Client: What is the target, and where does the binder sit?

Consultant: It is an ABATE domain-containing protein from Actinomycetes, possibly just one domain of it. The site is a largely hydrophobic surface formed by helices and an adjoining loop.

Client: The target sequence is: MDDGAAMPAAARLIRDFVNTVEPQIDHETLTSADHLRDWFVERQLMPAGTQLGPADLDLAVTVREGLRAVLLGHAG

The starting binder, a nanobody, is: QVQLVESGGGLVRTGGSLRLSCAASGSFSEIFTAKWYRQAPGLQREWIATIFFAGLKFYASSVEGRFTGSRENEETVYLYLNNLEPEDTAVYYCEVSDADSDDSYWGQGTQVTVSS

Folding the sequences together gives this model.
Amino acid sequence: MDDGAAMPAAARLIRDFVNTVEPQIDHETLTSADHLRDWFVERQLMPAGTQLGPADLDLAVTVREGLRAVLLGHAG
Amino acid sequence: QVQLVESGGGLVRTGGSLRLSCAASGSFSEIFTAKWYRQAPGLQREWIATIFFAGLKFYASSVEGRFTGSRENEETVYLYLNNLEPEDTAVYYCEVSDADSDDSYWGQGTQVTVSS
């Protein structure tokens, strides 16, 4: 059974990206540019062997934290 | 049915610029992610960019700093090609995912030819 049918793919990807950090257990998945690359490769968003750098990681973490702040409903 | 159309290709001199467009229509809600690829004659298709939502974008090293992807609206993304070189000659394709489904779609491609 495809238990993903109740949530759109976009929403699942956003949730999964935001959850790459779990502050309650002090866990960070995106610890290097290579780990960021692997996260996207696993989801078919870039090919295996892609090289990412520190700037890519910094941007991704910045975007994730911005999304997490919005999704936690700071203003609403 | 979804129709995805790349456009904006053409013949340009070395050092020139082009803007490629990738537009979805039909039974399609909105573009969630867009990936750009190119294929030169006799070579395998090469990934060159992924445009994720919220301004997150990634590029192959071969085009980083020269190519820029952007989202125009819910149905259209662009790829800006700057400082083009003969090695950039290829058919350019986009693959987009629909925000509401697991499906992705490809266009027929748009030819870019860079003359020396």
């Amino acid at each position: 059974m495809d238990d993903g049918a109740a949530m759109p793919a976009a929403a699942r990807l956003i949730r999964d990206f935001v959850n790459t950090v779990e502050p309650q257990i002090d866990h960070e998945t995106l610890t290097s540019a290579d780990h960021l690359r692997d996260w996207f490769v696993e989801r078919q968003l870039m090919p295996a062997g892609t090289q990412l750098g520190p700037a890519d990681l910094d941007l991704a973490v910045t975007v994730r934290e911005g999304l997490r702040a919005v999704l936690l409903g700071h203003a609403g | 049915q979804v129709q995805l159309v790349e456009s904006g290709g053409g013949l340009v001199r070395t050092g020139g610029s082009l803007r490629l467009s990738c537009a979805a229509s039909g039974s399609f809600s909105e573009i969630f992610t867009a990936k750009w690829y190119r294929q030169a004659p006799g070579l395998q298709r090469e990934w060159i960019a992924t445009i994720f939502f919220a301004g997150l974008k990634f590029y192959a090293s071969s085009v980083e700093g020269r190519f820029t992807g952007s989202r125009e609206n819910e149905e259209t993304v662009y790829l800006y090609l700057n400082n083009l070189e003969p090695e950039d000659t290829a058919v350019y394709y986009c693959e987009v995912s629909d925000a509401d489904s697991d499906d992705s779609y490809w266009g027929q491609g748009t030819q870019v030819t860079v003359s020396s």

Consultant: Residues are numbered sequentially along each chain, without an antibody scheme. All structures and outcomes here come from computation, not experiment.

Client: The binder's Leu56, in CDR2, rests against the target's Phe17, Phe40, Leu59 and Ala60. Where does the L56F mutant stand relative to the start?

Consultant: Behind it in predicted binding. The ring reaches the target's Val63 but loses Phe40, and the binder's Phe58 leaves target Leu36. The extra bulk probably disturbs the fit.

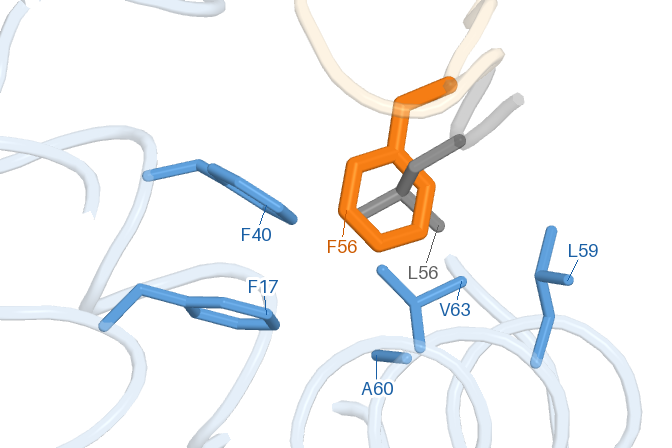
L56F near target Phe17, Phe40, Leu59, Ala60 and Val63, with the old side chain gray, the new orange and target residues blue. Each close-up shows one of several predicted models, with close polar atoms joined by dashes; a bond that most other predictions lack is treated as absent in the text.

Client: What is the expected outcome of L56W, replacing that same leucine?

Consultant: Binding is likely impaired, and tryptophan has no reliable modelled placement. This hollow seems poorly shaped for aromatic rings.

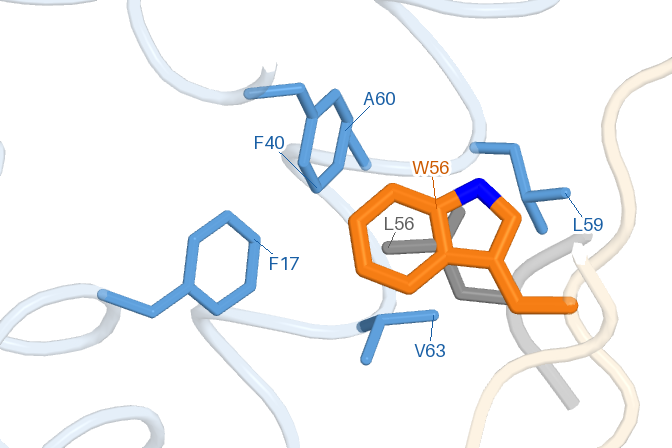
L56W near target Phe17, Phe40, Leu59, Ala60 and Val63.

Client: The binder's Phe58, also in CDR2, touches target Leu36, Phe40, Met46, Leu52 and Asp56. Summarise the consequence of F58K.

Consultant: Greatly reduced predicted binding, with no dependable pose. Despite the nearby aspartate, the pocket is mostly oily, so burying a charge in place of a ring is probably costly.

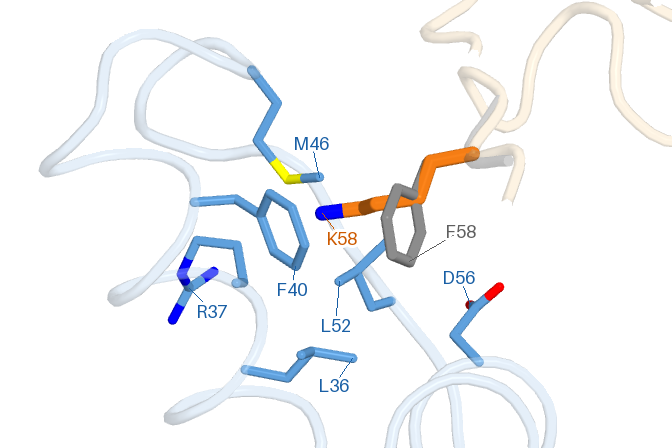
F58K overlaid on the earlier pose, near target Leu36, Phe40, Met46 and Asp56.

Client: In CDR1, Phe32 covers target Ala10, Leu13 and Ile14, and Thr33 meets Leu45. CDR2's Phe52 touches target Leu13, Phe40 and Leu45. Does F32T/T33M/F52Y affect binding?

Consultant: It seems to: predicted binding weakens sharply, and the pose is uncertain. Hydroxyls on a greasy surface could be responsible, but this mutant cannot separate the mutations.

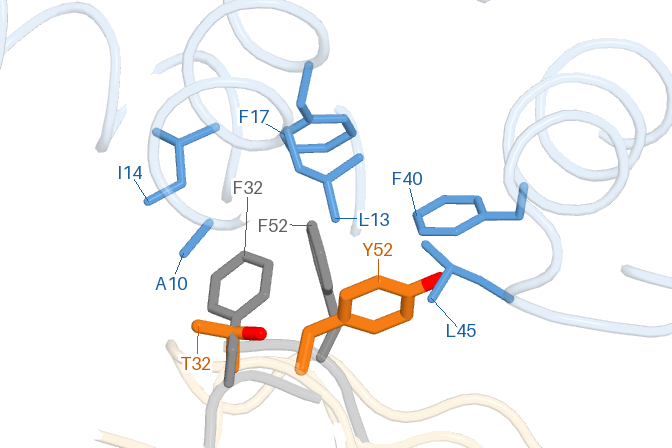
F52Y and F32T overlaid on the earlier pose, near target Leu13, Ile14, Phe40 and Leu45.

Client: The binder's Phe28 has no stable contact, Ala54 grazes target Val63 and Leu67, and CDR3's Ala99 shares a backbone hydrogen bond with target Ala10. Is F28I/A54G/A99P a worse binder?

Consultant: No, it is predicted to bind better and becomes the best design so far. Pro99 nestles against target Ala9 and Ala10, Ile28 makes no lasting contact, and Gly54 brushes Val63. The gain comes despite Asp102 losing its salt bridge to target Arg12 and Phe58 leaving target Asp56. Proline may stiffen CDR3, though no single mutation can take the credit.

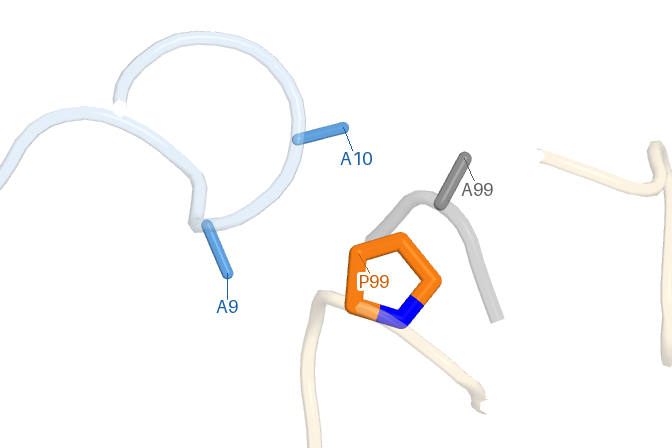
A99P beside target Ala9 and Ala10.

Client: Phe58 still sits among target Leu36, Phe40, Met46 and Leu52. Were this binder to carry F58Y, how would it fare?

Consultant: Likely far worse than the best design so far, with no trustworthy pose. Perhaps the added hydroxyl cannot reach a partner as this binder sits.

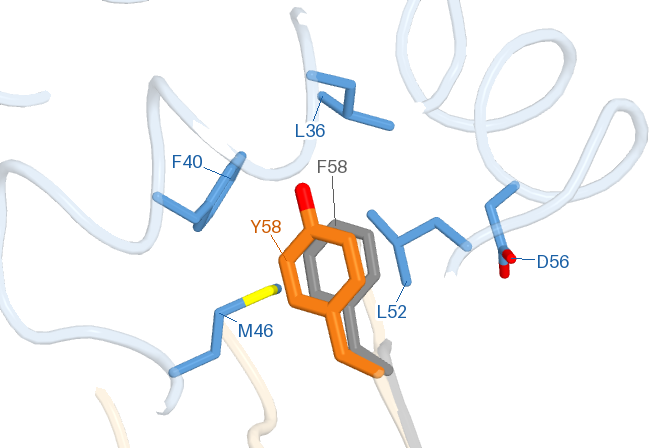
F58Y overlaid on the earlier pose, near target Leu36, Phe40, Met46 and Asp56.

Client: The binder's Phe52 now touches target Leu13, Phe17, Phe40 and Leu45. Where does F52Y alone stand?

Consultant: Far behind in the predictions, without a settled pose. This nonpolar spot probably has little room for a hydroxyl, which could also account for the earlier mutant containing F52Y.

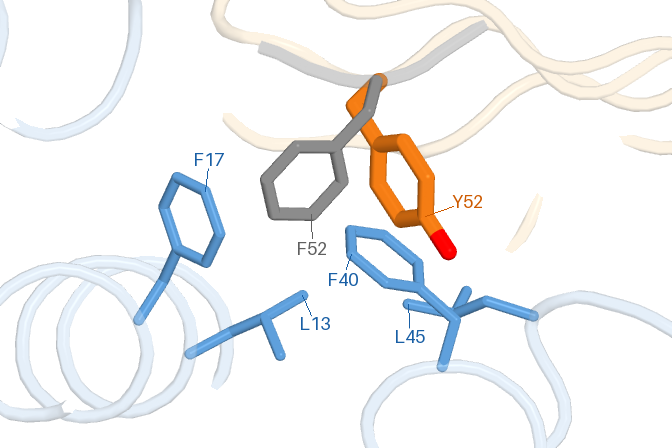
F52Y overlaid on the earlier pose, near target Leu13, Phe17, Phe40 and Leu45.

Client: In the binder, Gly55 skims target Leu59 and Val63, Lys57 skims Leu59, and Asp100 skims Pro8 and Ala9. What is expected of G55T/K57L/D100E?

Consultant: Binding is likely impaired. Glu100 settles on target Pro8, but the binder's Leu56 loses target Phe17, Phe40 and Val63. Changing both its neighbours may reshape the CDR2 turn.

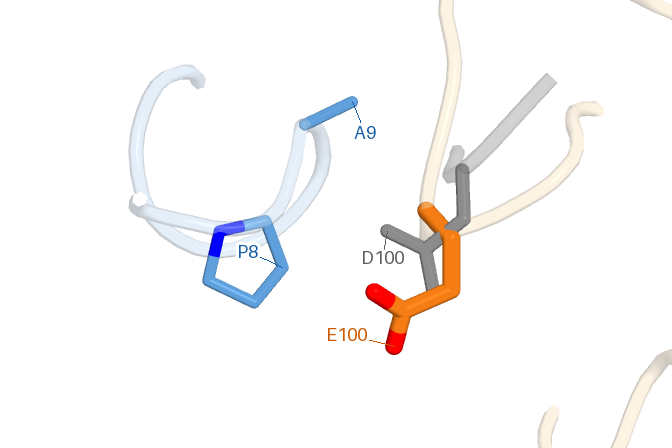
D100E beside target Pro8 and Ala9.

Client: The binder's Lys35 hydrogen-bonds to the backbone of target Gln44 and leans on Leu45. Its Leu56 lies among target Phe17, Phe40, Leu59, Ala60 and Val63, with Lys57 at the edge. Summarise the effect of K35R/L56I/K57G.

Consultant: Much reduced predicted binding, and no reliable pose. Arginine's larger tip, isoleucine's branching near the backbone or glycine's flexibility could each be at fault.

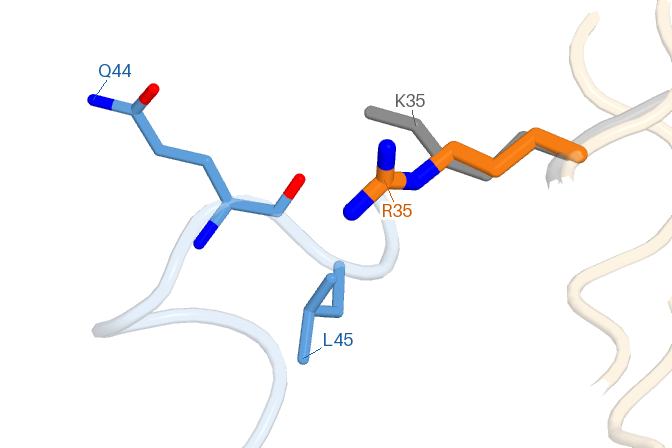
K35R overlaid on the earlier pose, beside target Gln44 and Leu45.

Client: Asp98, in CDR3, has no consistent target contact. Does D98F affect binding?

Consultant: It seems to: predicted binding weakens. The ring finds no partner. Binder Lys35 loses target Leu45 and Phe52 loses Phe17, although Phe58 regains Asp56. Any effect is presumably indirect.

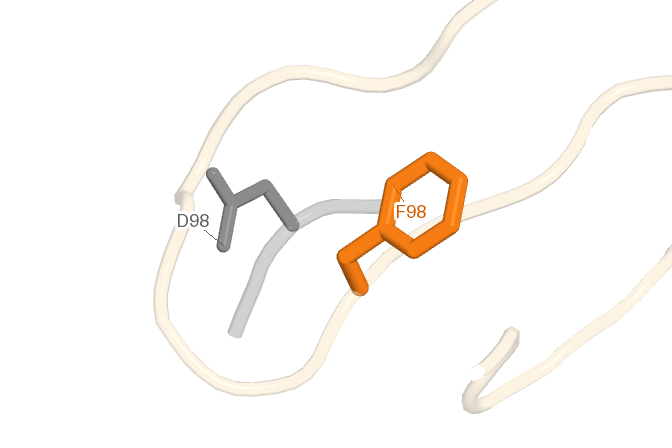
D98F, with no target residue close enough to draw.

Client: Back at the binder's Phe52, against target Leu13, Phe17, Phe40 and Leu45, does F52L make a worse binder?

Consultant: No, it is predicted to bind better, and it is now the best design so far. Leucine keeps only target Phe40 and Leu45, but the binder's Phe53 takes over Phe17, and Phe58 touches target Asp56 again. A smaller side chain probably lets its neighbours settle.

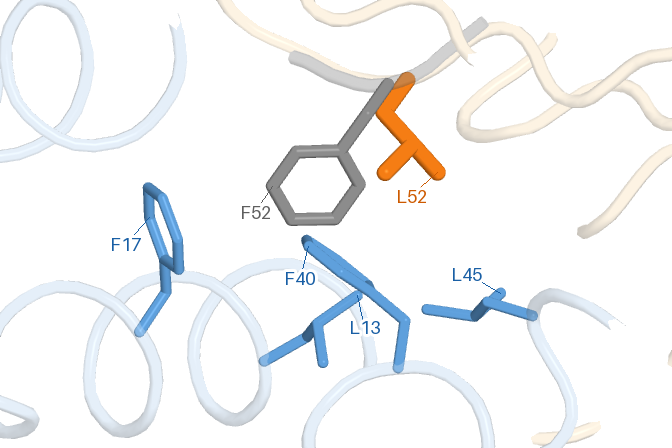
F52L near target Leu13, Phe17, Phe40 and Leu45.

Client: The binder's Phe53 spans target Leu13, Ile14, Phe17 and Leu67, Gly54 brushes Val63, and Pro99 hydrogen-bonds through its backbone to Ala9 and Ala10. How would F53D/G54K/P99L fare?

Consultant: Likely worse. Lys54 reaches target Leu67 and Leu99 touches Ala10, but Asp53 holds nothing steadily, and the binder's Leu52 loses Phe40 and Leu45. Trading a ring for a charge is a plausible cause, though it is not isolated.

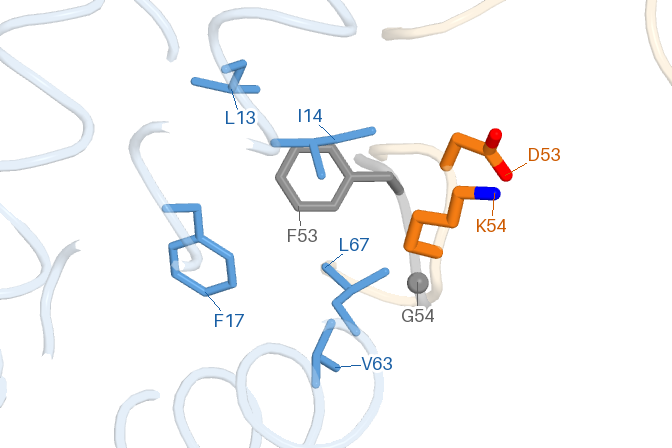
F53D and G54K near target Leu13, Ile14, Phe17, Val63 and Leu67.

Client: The binder's Leu52 rests on target Phe40 and Leu45, Asp98 makes no stable contact, and Asp102 grazes target Ala9. Where does L52A/D98L/D102A stand?

Consultant: Level with the best design so far in predicted binding, so it is not kept. Ala52 only brushes target Phe40, but the binder's Phe53 picks up Phe40 and Thr33 meets Leu45. Neighbours may compensate for the smaller side chain.

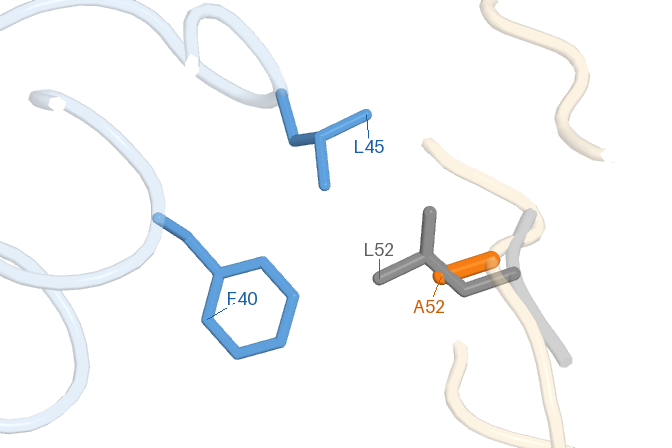
L52A beside target Phe40 and Leu45.

Client: Binder Phe53 and Leu56 together cover the target's helical face from Leu13 to Leu67, while Asp102 is peripheral. What is expected of F53S/L56D/D102E?

Consultant: Binding is likely severely impaired, with no credible pose. Two hydrophobic anchors turn polar at once, which probably matters more than the conservative D102E.

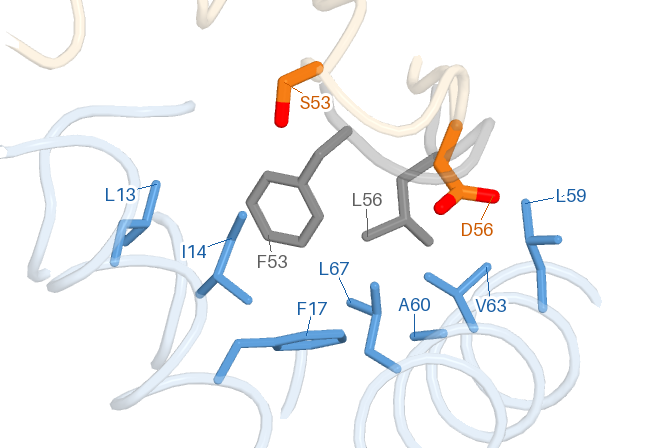
L56D and F53S overlaid on the earlier pose, near target Ile14, Phe17, Leu59 and Leu67.

Client: The binder's Gly54 only skims target Val63. Summarise the consequence of G54L.

Consultant: Essentially unaltered predicted binding, so glycine stays. Leucine lies against target Val63 and Leu67, and the binder's Phe53 gains Val63. The contacts don't explain why this brings no benefit.

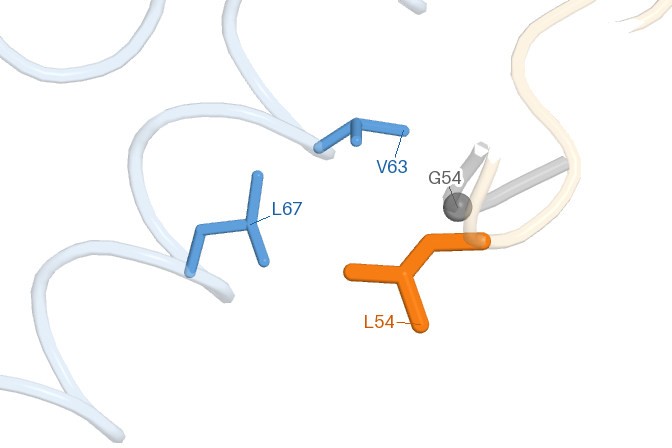
G54L beside target Val63 and Leu67.

Client: The binder's Phe32 covers target Ala10, Leu13 and Ile14. Does F32L affect binding?

Consultant: It seems to: predicted binding weakens. Of those partners, leucine keeps only Ala10. It apparently lacks the reach to span this patch.

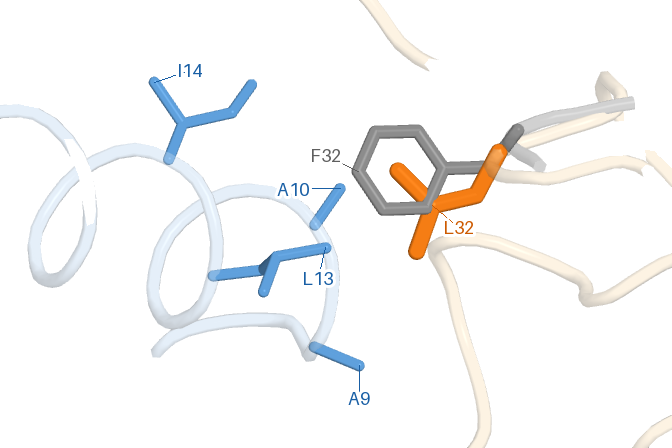
F32L near target Ala9, Ala10, Leu13 and Ile14.

Client: With leucine at binder position 52, Phe58 touches target Leu36, Phe40, Met46, Leu52 and Asp56. Does F58Y make this a worse binder?

Consultant: No, it is predicted to bind better and becomes the best design so far. Tyrosine gives up target Leu52, keeps the rest and hydrogen-bonds to the backbone of target Asp56. The earlier F58Y mutant differs only in having Phe52, so F52L may let the ring sit where its hydroxyl finds a partner.

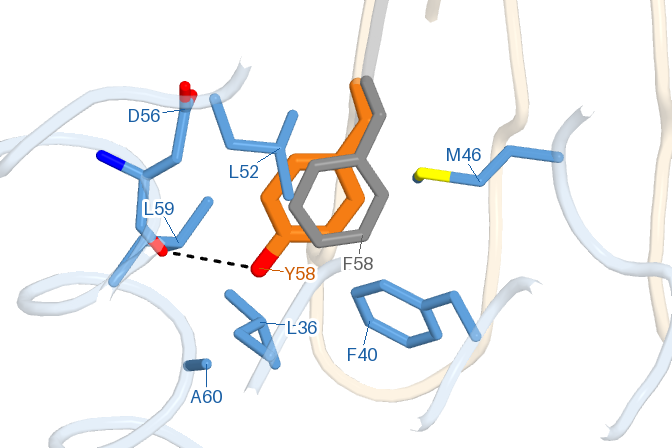
F58Y near target Leu36, Phe40, Met46, Leu52 and Asp56.

Client: Tyr58 now has both that packing and that hydrogen bond. How would Y58R fare?

Consultant: Likely far worse, with no dependable pose. As with lysine, any attraction to target Asp56 seems unable to replace an aromatic ring.

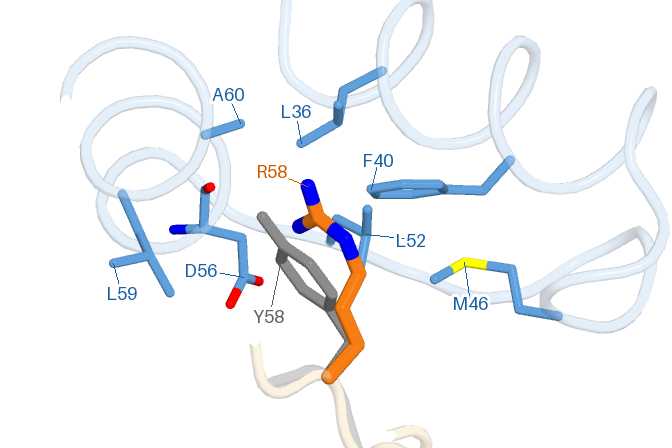
Y58R overlaid on the earlier pose, near target Leu36, Phe40, Met46 and Asp56.

Client: Binder Phe32 lies on target Ala10, Leu13 and Ile14, Thr50 hydrogen-bonds to the Leu45 backbone, and the binder's Leu52 meets Phe40 and Leu45. Where does F32M/T50Y/L52W stand?

Consultant: Far behind in predicted binding, with the pose unresolved. Large rings at 50 and 52 may crowd the interface, but losing Phe32 could contribute too.

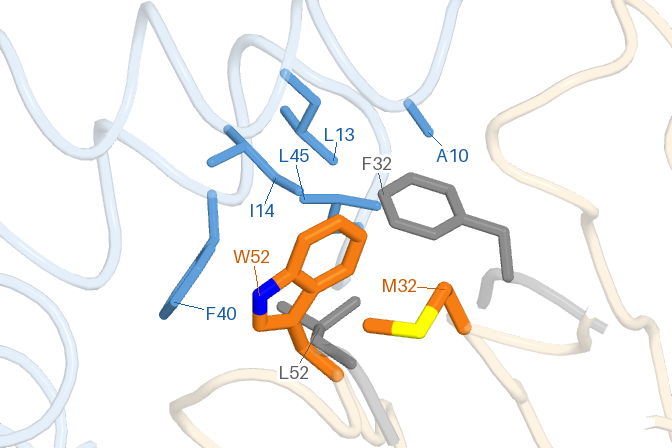
L52W and F32M overlaid on the earlier pose, near target Leu13, Ile14, Phe40 and Leu45.

Client: Which design is best overall?

Consultant: The one carrying F28I/F52L/A54G/F58Y/A99P. It is predicted to bind far better than the start, with a confidently modelled interface. Its sequence is: QVQLVESGGGLVRTGGSLRLSCAASGSISEIFTAKWYRQAPGLQREWIATILFGGLKYYASSVEGRFTGSRENEETVYLYLNNLEPEDTAVYYCEVSDPDSDDSYWGQGTQVTVSS

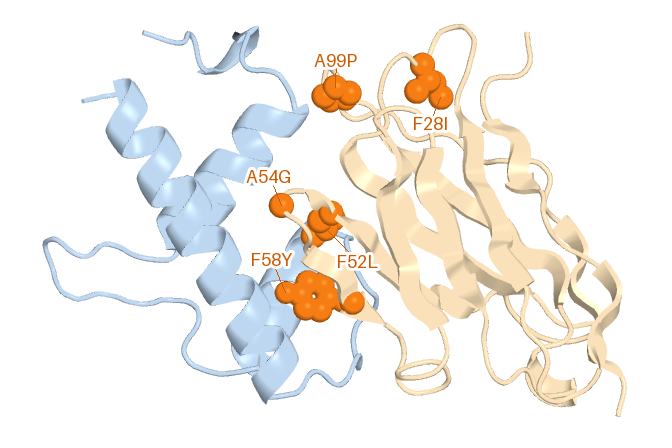
The final complex, with the target pale blue, the binder pale orange and side chains that differ from the start as orange spheres.

Client: What does this target want from a binder?

Consultant: The predictions favor well-fitted hydrophobic side chains: Phe32 over target Ala10, Leu13 and Ile14, Phe53 across Leu13, Ile14, Phe17 and Leu67, and Leu56 between Phe17, Leu59, Ala60 and Val63. Binder position 58 wants an aromatic ring against target Leu36, Phe40 and Met46. Position 52 does best with leucine, and tyrosine at 58 is favored only alongside it.

Around that core, the best model has Lys35 and Thr50 hydrogen-bonding to the target's loop backbone, framework Trp47 on target Met46, Pro47 and Thr50, Pro99 at Ala9 and Ala10, and Asp102 again paired with Arg12. These are not tested individually.

The predictions argue against charges in the hydrophobic core, aromatic rings at binder position 56, tyrosine at 52 and shrinking Phe32. Extra hydrophobic bulk at 54 or 98 brings no predicted gain.